Student: The target is a PIN domain-containing protein from the Terrabacteria group.

Target sequence: MSVPIVYDVNVLVTAAASGNSPFRSWPSPPPTSGNASADCVGVANDAAEFSLWLSPHILSNTDRVLSQLFKWEQDRVDAYLAALDAIVEQSGGEVIDPPRTVHDCPDHEDNLVLDLAAEVGALLVVSNDADLISMSPWRGTPIVTPEVFRQKVDGMRRHTRRTR

Starting minibinder: MSEESEEYYYAELQKLVDQMDEVERNKEKYSEEEFERRMESLFKKYQFVIQGLFLGIEYEDLYK

Every structure and every effect on binding here is a computational prediction, not a measurement.

Is binding preserved, improved or reduced following F43R?

Tutor: Improved, the prediction says. Phe43, on the binder's second helix, lies against the target's Met1, Ser2 and Val3, whereas arginine finds no lasting partner. Elsewhere, binder Gln14 gains a hydrogen bond to target Thr160, so the benefit may be indirect. F43R is carried forward in the working design.

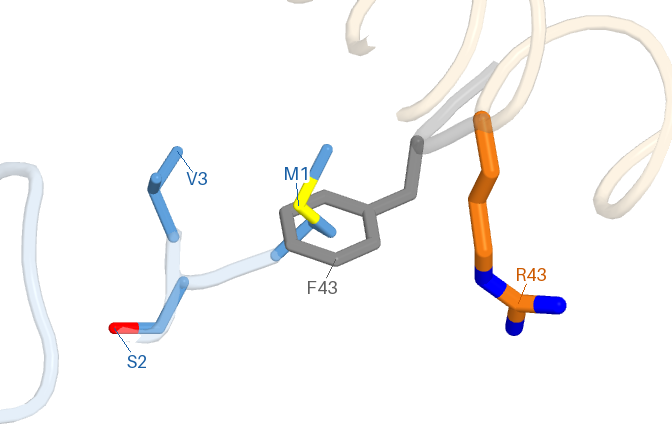
F43R beside target Met1, Ser2 and Val3, with the old side chain in gray, the new one in orange and target residues in blue. Dashes in these pictures mark polar contacts in a single prediction; the text goes by what most predictions agree on, which may be fewer bonds.

Student: Would the F54Q variant be a stronger or a weaker candidate?

Tutor: Far weaker, by prediction. Phe54, on the binder's second helix, nestles among the target's Leu124, Pro142, Phe149 and Lys152. With glutamine, the binder cannot be placed reliably on the target. A polar amide is probably a poor substitute for a ring on this largely hydrophobic patch.

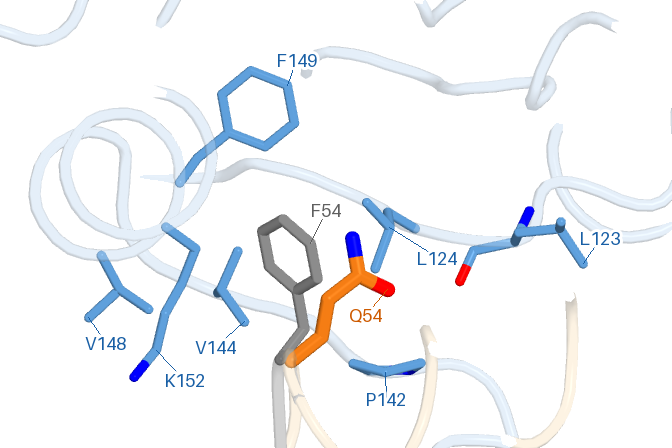
F54Q, laid onto the earlier design's pose, with target residues including Leu124, Pro142, Phe149 and Lys152.

Student: Would E7W strengthen how the binder grips the target?

Tutor: No, it weakens the modelled grip. Glu7, on the binder's first helix, forms a salt bridge with target Arg162. Tryptophan rests against that arginine and target His159 instead, but the added surface apparently does not repay the lost charge pairing.

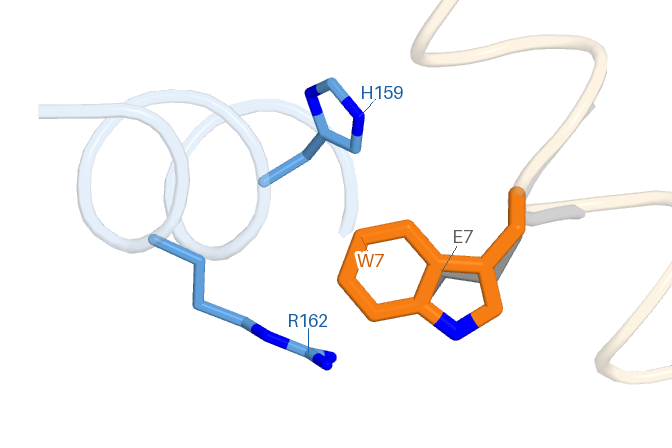
E7W with target His159 and Arg162.

Student: What's the verdict on M20S?

Tutor: Unfavourable, with much weaker predicted binding. Met20, on the binder's first helix, touches the target's Met1, and so does serine, so the contacts don't explain the drop. Serine's smaller nonpolar surface and lower tendency to form a helix might contribute.

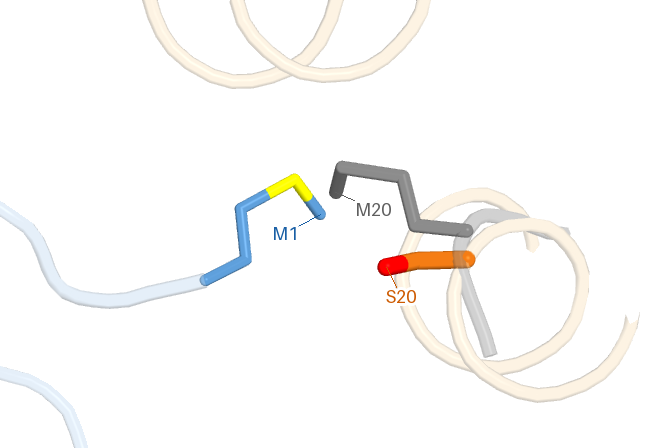
M20S next to the target's Met1.

Student: If L55V went into the binder, would the complex be more or less stable?

Tutor: Less stable, as computed. Leu55, on the binder's second helix, reaches Pro137 and Pro142 in a target loop. Valine keeps only Pro142, which suggests that this position needs reach as well as hydrophobic character.

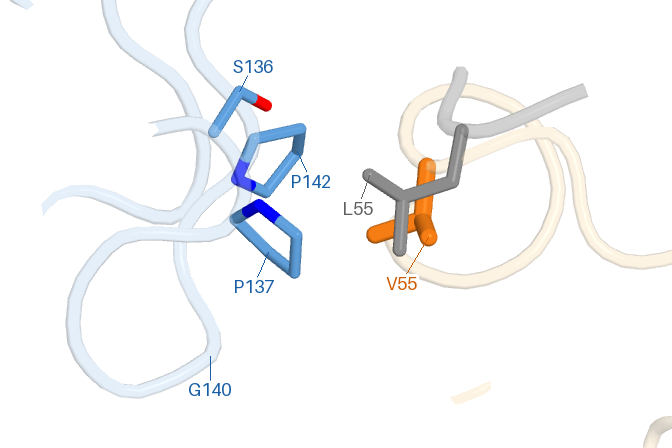
L55V with target Ser136, Pro137, Gly140 and Pro142.

Student: Does M1V make the binder stick better?

Tutor: No, it is expected to make binding much worse. The binder's own Met1, in the loop at the start of its chain, only grazes target Lys152, and valine makes no consistent contact. So small a contact change leaves the size of the loss unexplained.

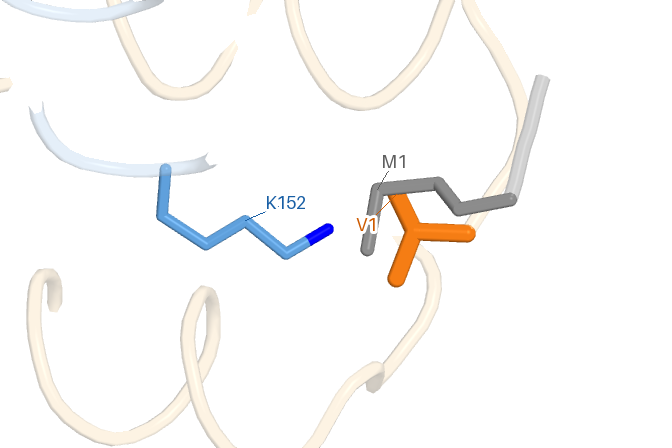
The binder's M1V mutation with target Lys152.

Student: Does E6K preserve, improve or reduce binding?

Tutor: It sharply reduces predicted binding. Glu6, on the binder's first helix, hydrogen-bonds to target Gln151 and forms a salt bridge with target Lys152. Lysine keeps neither link, and its positive charge may be repelled by Lys152. Binder Gln14 also loses its bond to target Thr160. Binder Val17 now meets target Arg162, and the backbone of binder Leu53 bonds to Lys152, but these gains evidently fall short.

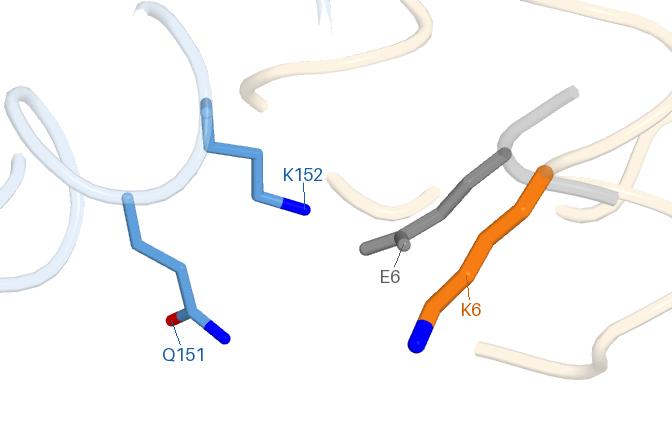
E6K with target Gln151 and Lys152.

Student: Would Y10H make a stronger or a weaker candidate?

Tutor: Weaker, it seems from the prediction. Tyr10, on the binder's first helix, lies across the target's Gly155, Met156 and His159, and histidine keeps those neighbours. Its smaller, more polar ring may cover them less well. Binder Phe54 gains contact with target Val153, while binder Gln14 loses its bond to target Thr160 and binder Tyr46 comes away from target Val3.

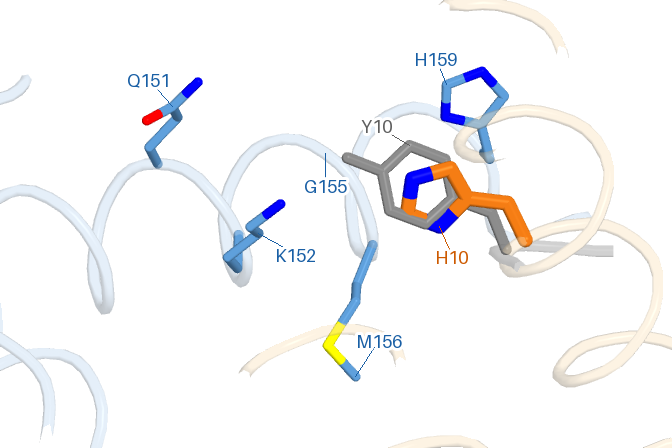
Y10H with target residues including Gly155, Met156 and His159.

Student: Would Q14A tighten the binder's grip?

Tutor: Yes, it strengthens computed binding. Gln14, on the binder's first helix, hydrogen-bonds to target Thr160; alanine gives that up and sits against target His159. Binder Glu7 gains a salt bridge with target Arg158 and a hydrogen bond to His159, and binder Tyr10 reaches target Lys152. The small side chain plausibly lets the helix settle into a better fit. Q14A joins F43R in the working design.

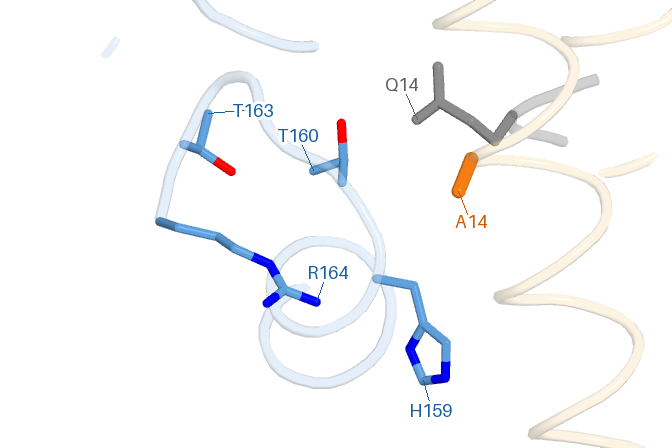
Q14A with target His159, Thr160, Thr163 and Arg164.

Student: What's the verdict on F54A?

Tutor: Strongly unfavourable for predicted binding. In the working design, Phe54 contacts the target's Leu124, Pro142, Val144, Phe149 and Lys152. The alanine variant has no dependable bound arrangement, presumably because a methyl group leaves most of the ring's space empty.

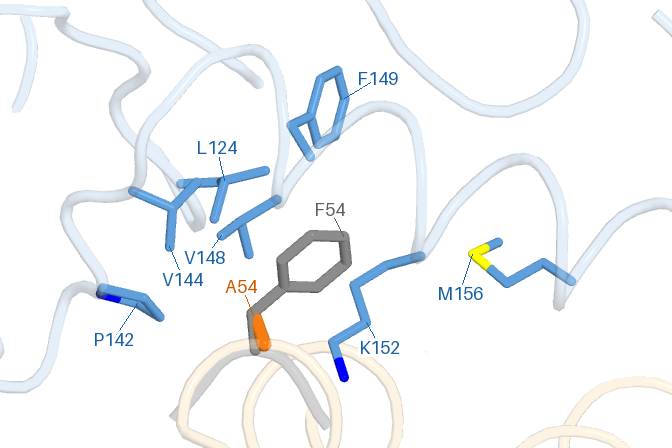
F54A with target residues including Leu124, Pro142, Val144 and Phe149.

Student: With F54I, would the complex be more or less stable?

Tutor: Much less stable, as modelled. Where binder Phe54 fits against target Leu124, Phe149 and their neighbours, isoleucine leaves the binder's placement uncertain. Taken with glutamine and alanine, this suggests that the patch needs a large, flat ring, and that being hydrophobic is not enough.

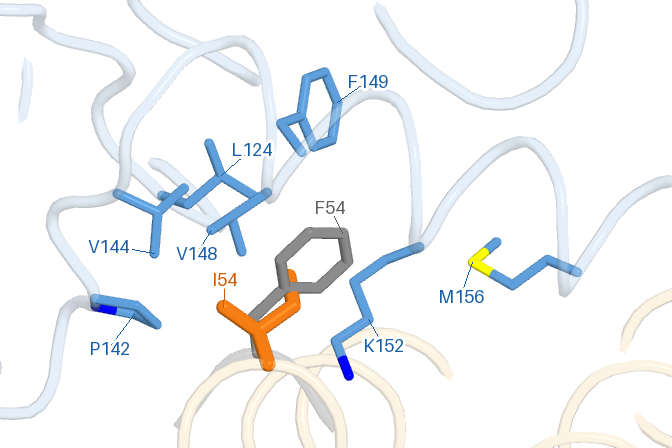
F54I with target residues including Leu124, Pro142, Phe149 and Lys152.

Student: Does D21W help the binder stick to the target?

Tutor: No, it makes predicted binding worse. Asp21, on the binder's first helix, forms a salt bridge with target Arg162. Tryptophan finds no stable hold, and binder Val17 loses touch with that arginine too. The negative charge probably helps keep Arg162 against the helix.

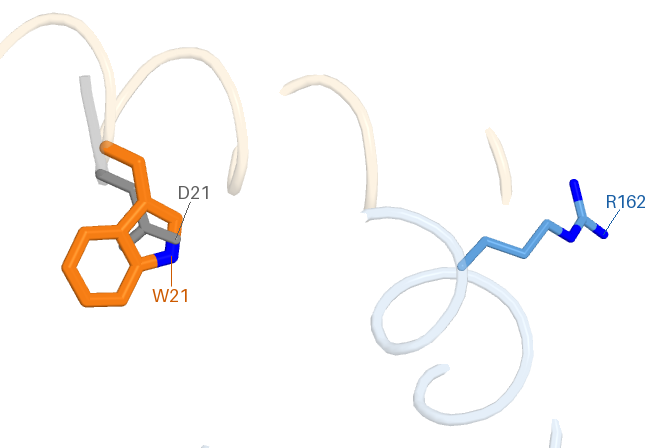
D21W with target Arg162.

Student: Is binding preserved, improved or reduced following E6W?

Tutor: Reduced, according to the prediction. Tryptophan gives up binder Glu6's links to target Gln151 and Lys152 and forms no lasting ones of its own. Binder Glu7 also loses its salt bridge with target Arg158, and binder Ile50 its contact with target Phe50, although the backbone of binder Leu53 gains a hydrogen bond to Lys152. Since both lysine and tryptophan fare worse, the glutamate's own interactions seem to matter.

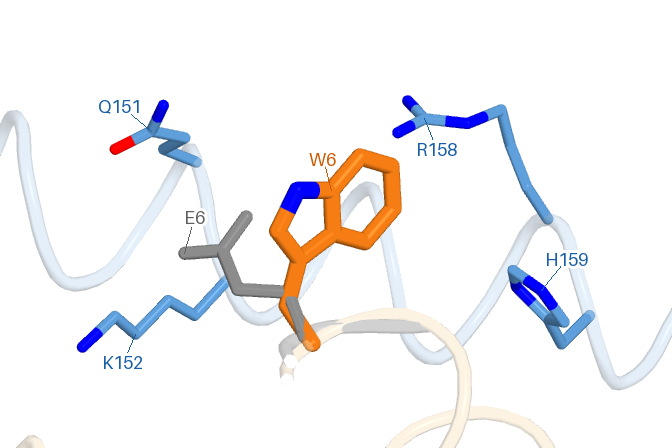
E6W with target Gln151, Lys152, Arg158 and His159.

Student: Would the E28D variant be a stronger or a weaker candidate?

Tutor: Neither; its predicted binding is about the same. At position 28, on the binder's first helix, neither side chain engages the target consistently. Shortening it while keeping the charge appears to matter little, and the working design retains Glu28.

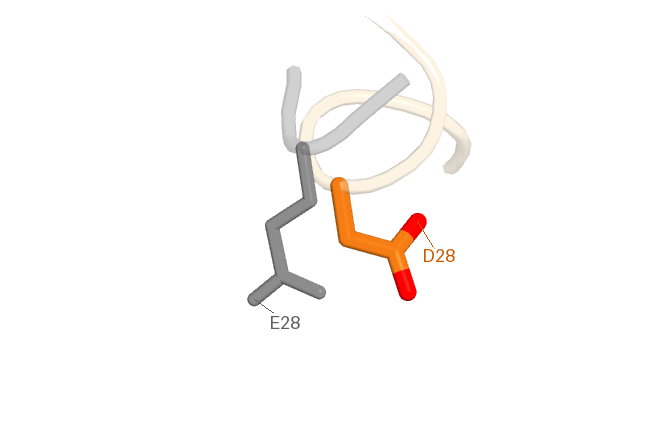
E28D, with no target residue close enough to be drawn.

Student: Would A14N strengthen the binder's hold?

Tutor: No, it greatly weakens the modelled hold. Binder Ala14 rests against target His159, while asparagine hydrogen-bonds to that residue's backbone. Binder Phe54 gains contact with target Met156, but the first helix loses out: Glu6, Glu7 and Tyr10 give up their links to target Gln151, Arg158 and Lys152, respectively. As with glutamine, a larger polar side chain seems to buy a local hydrogen bond at the expense of the wider fit.

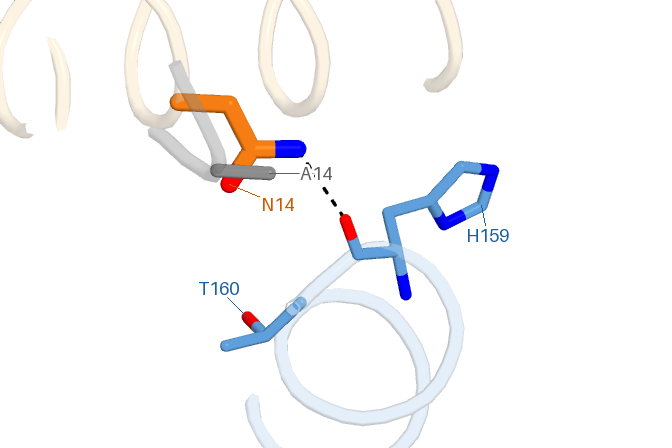
A14N with target His159 and Thr160.

Student: What's the verdict on L53F?

Tutor: Unfavourable, with weaker computed binding. Leu53, on the binder's second helix, lies against target Lys152 and Met156. Phenylalanine keeps both and adds a hydrogen bond from its backbone to Lys152. However, binder Glu6 loses its links to target Gln151 and Lys152, and binder Glu7 its salt bridge with target Arg158. The bulkier ring may disturb that neighbouring polar network.

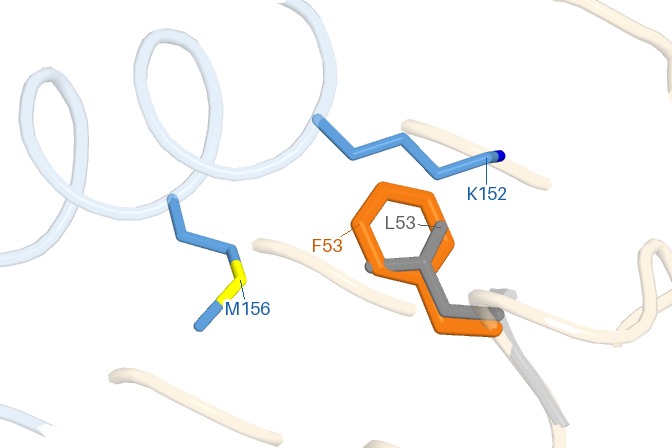
L53F with target Lys152 and Met156.

Student: Which design is best overall?

Tutor: The working design, F43R+Q14A. It is predicted to bind far better than the start, and its interface is modelled with confidence.

Its sequence: MSEESEEYYYAELAKLVDQMDEVERNKEKYSEEEFERRMESLRKKYQFVIQGLFLGIEYEDLYK

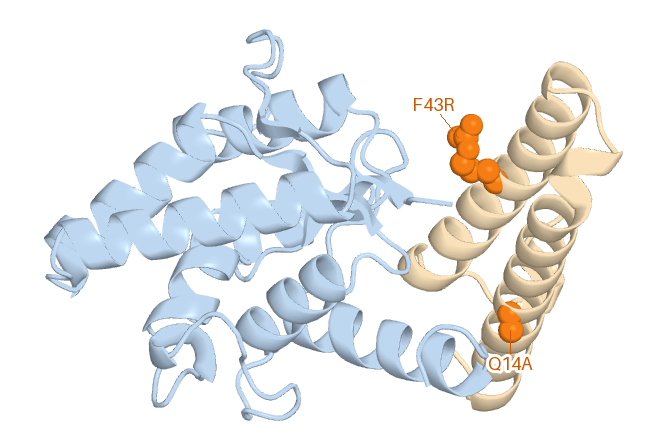
The whole final complex, with the target in pale blue, the binder in pale orange and the side chains changed by F43R+Q14A as orange spheres.

Student: What does this target want from a binder?

Tutor: The predictions favor a hydrophobic centre flanked by acidic side chains. On the binder's second helix, they favor Phe54 against the target patch around Leu124, Pro142 and Phe149, with leucine at 55 for reach and leucine over phenylalanine at 53. Binder Tyr46, Gln47, Ile50 and Gln51 also line the interface, though no variant tests them. At 43, arginine is preferred to phenylalanine despite having no regular partner.

On the first helix, they favor Glu6, Glu7 and Asp21, paired with target Lys152, Arg158 and Arg162, along with tyrosine at 10 and a small alanine at 14 beside target His159. They also favor keeping binder Met1 and Met20, for reasons the contacts leave unclear.

They count against removing the ring at 54, reversing the charge at 6, trading those acidic residues for tryptophan, and putting a larger polar side chain at 14. A new hydrogen bond or added bulk has to be weighed against what the rest of the interface gives up.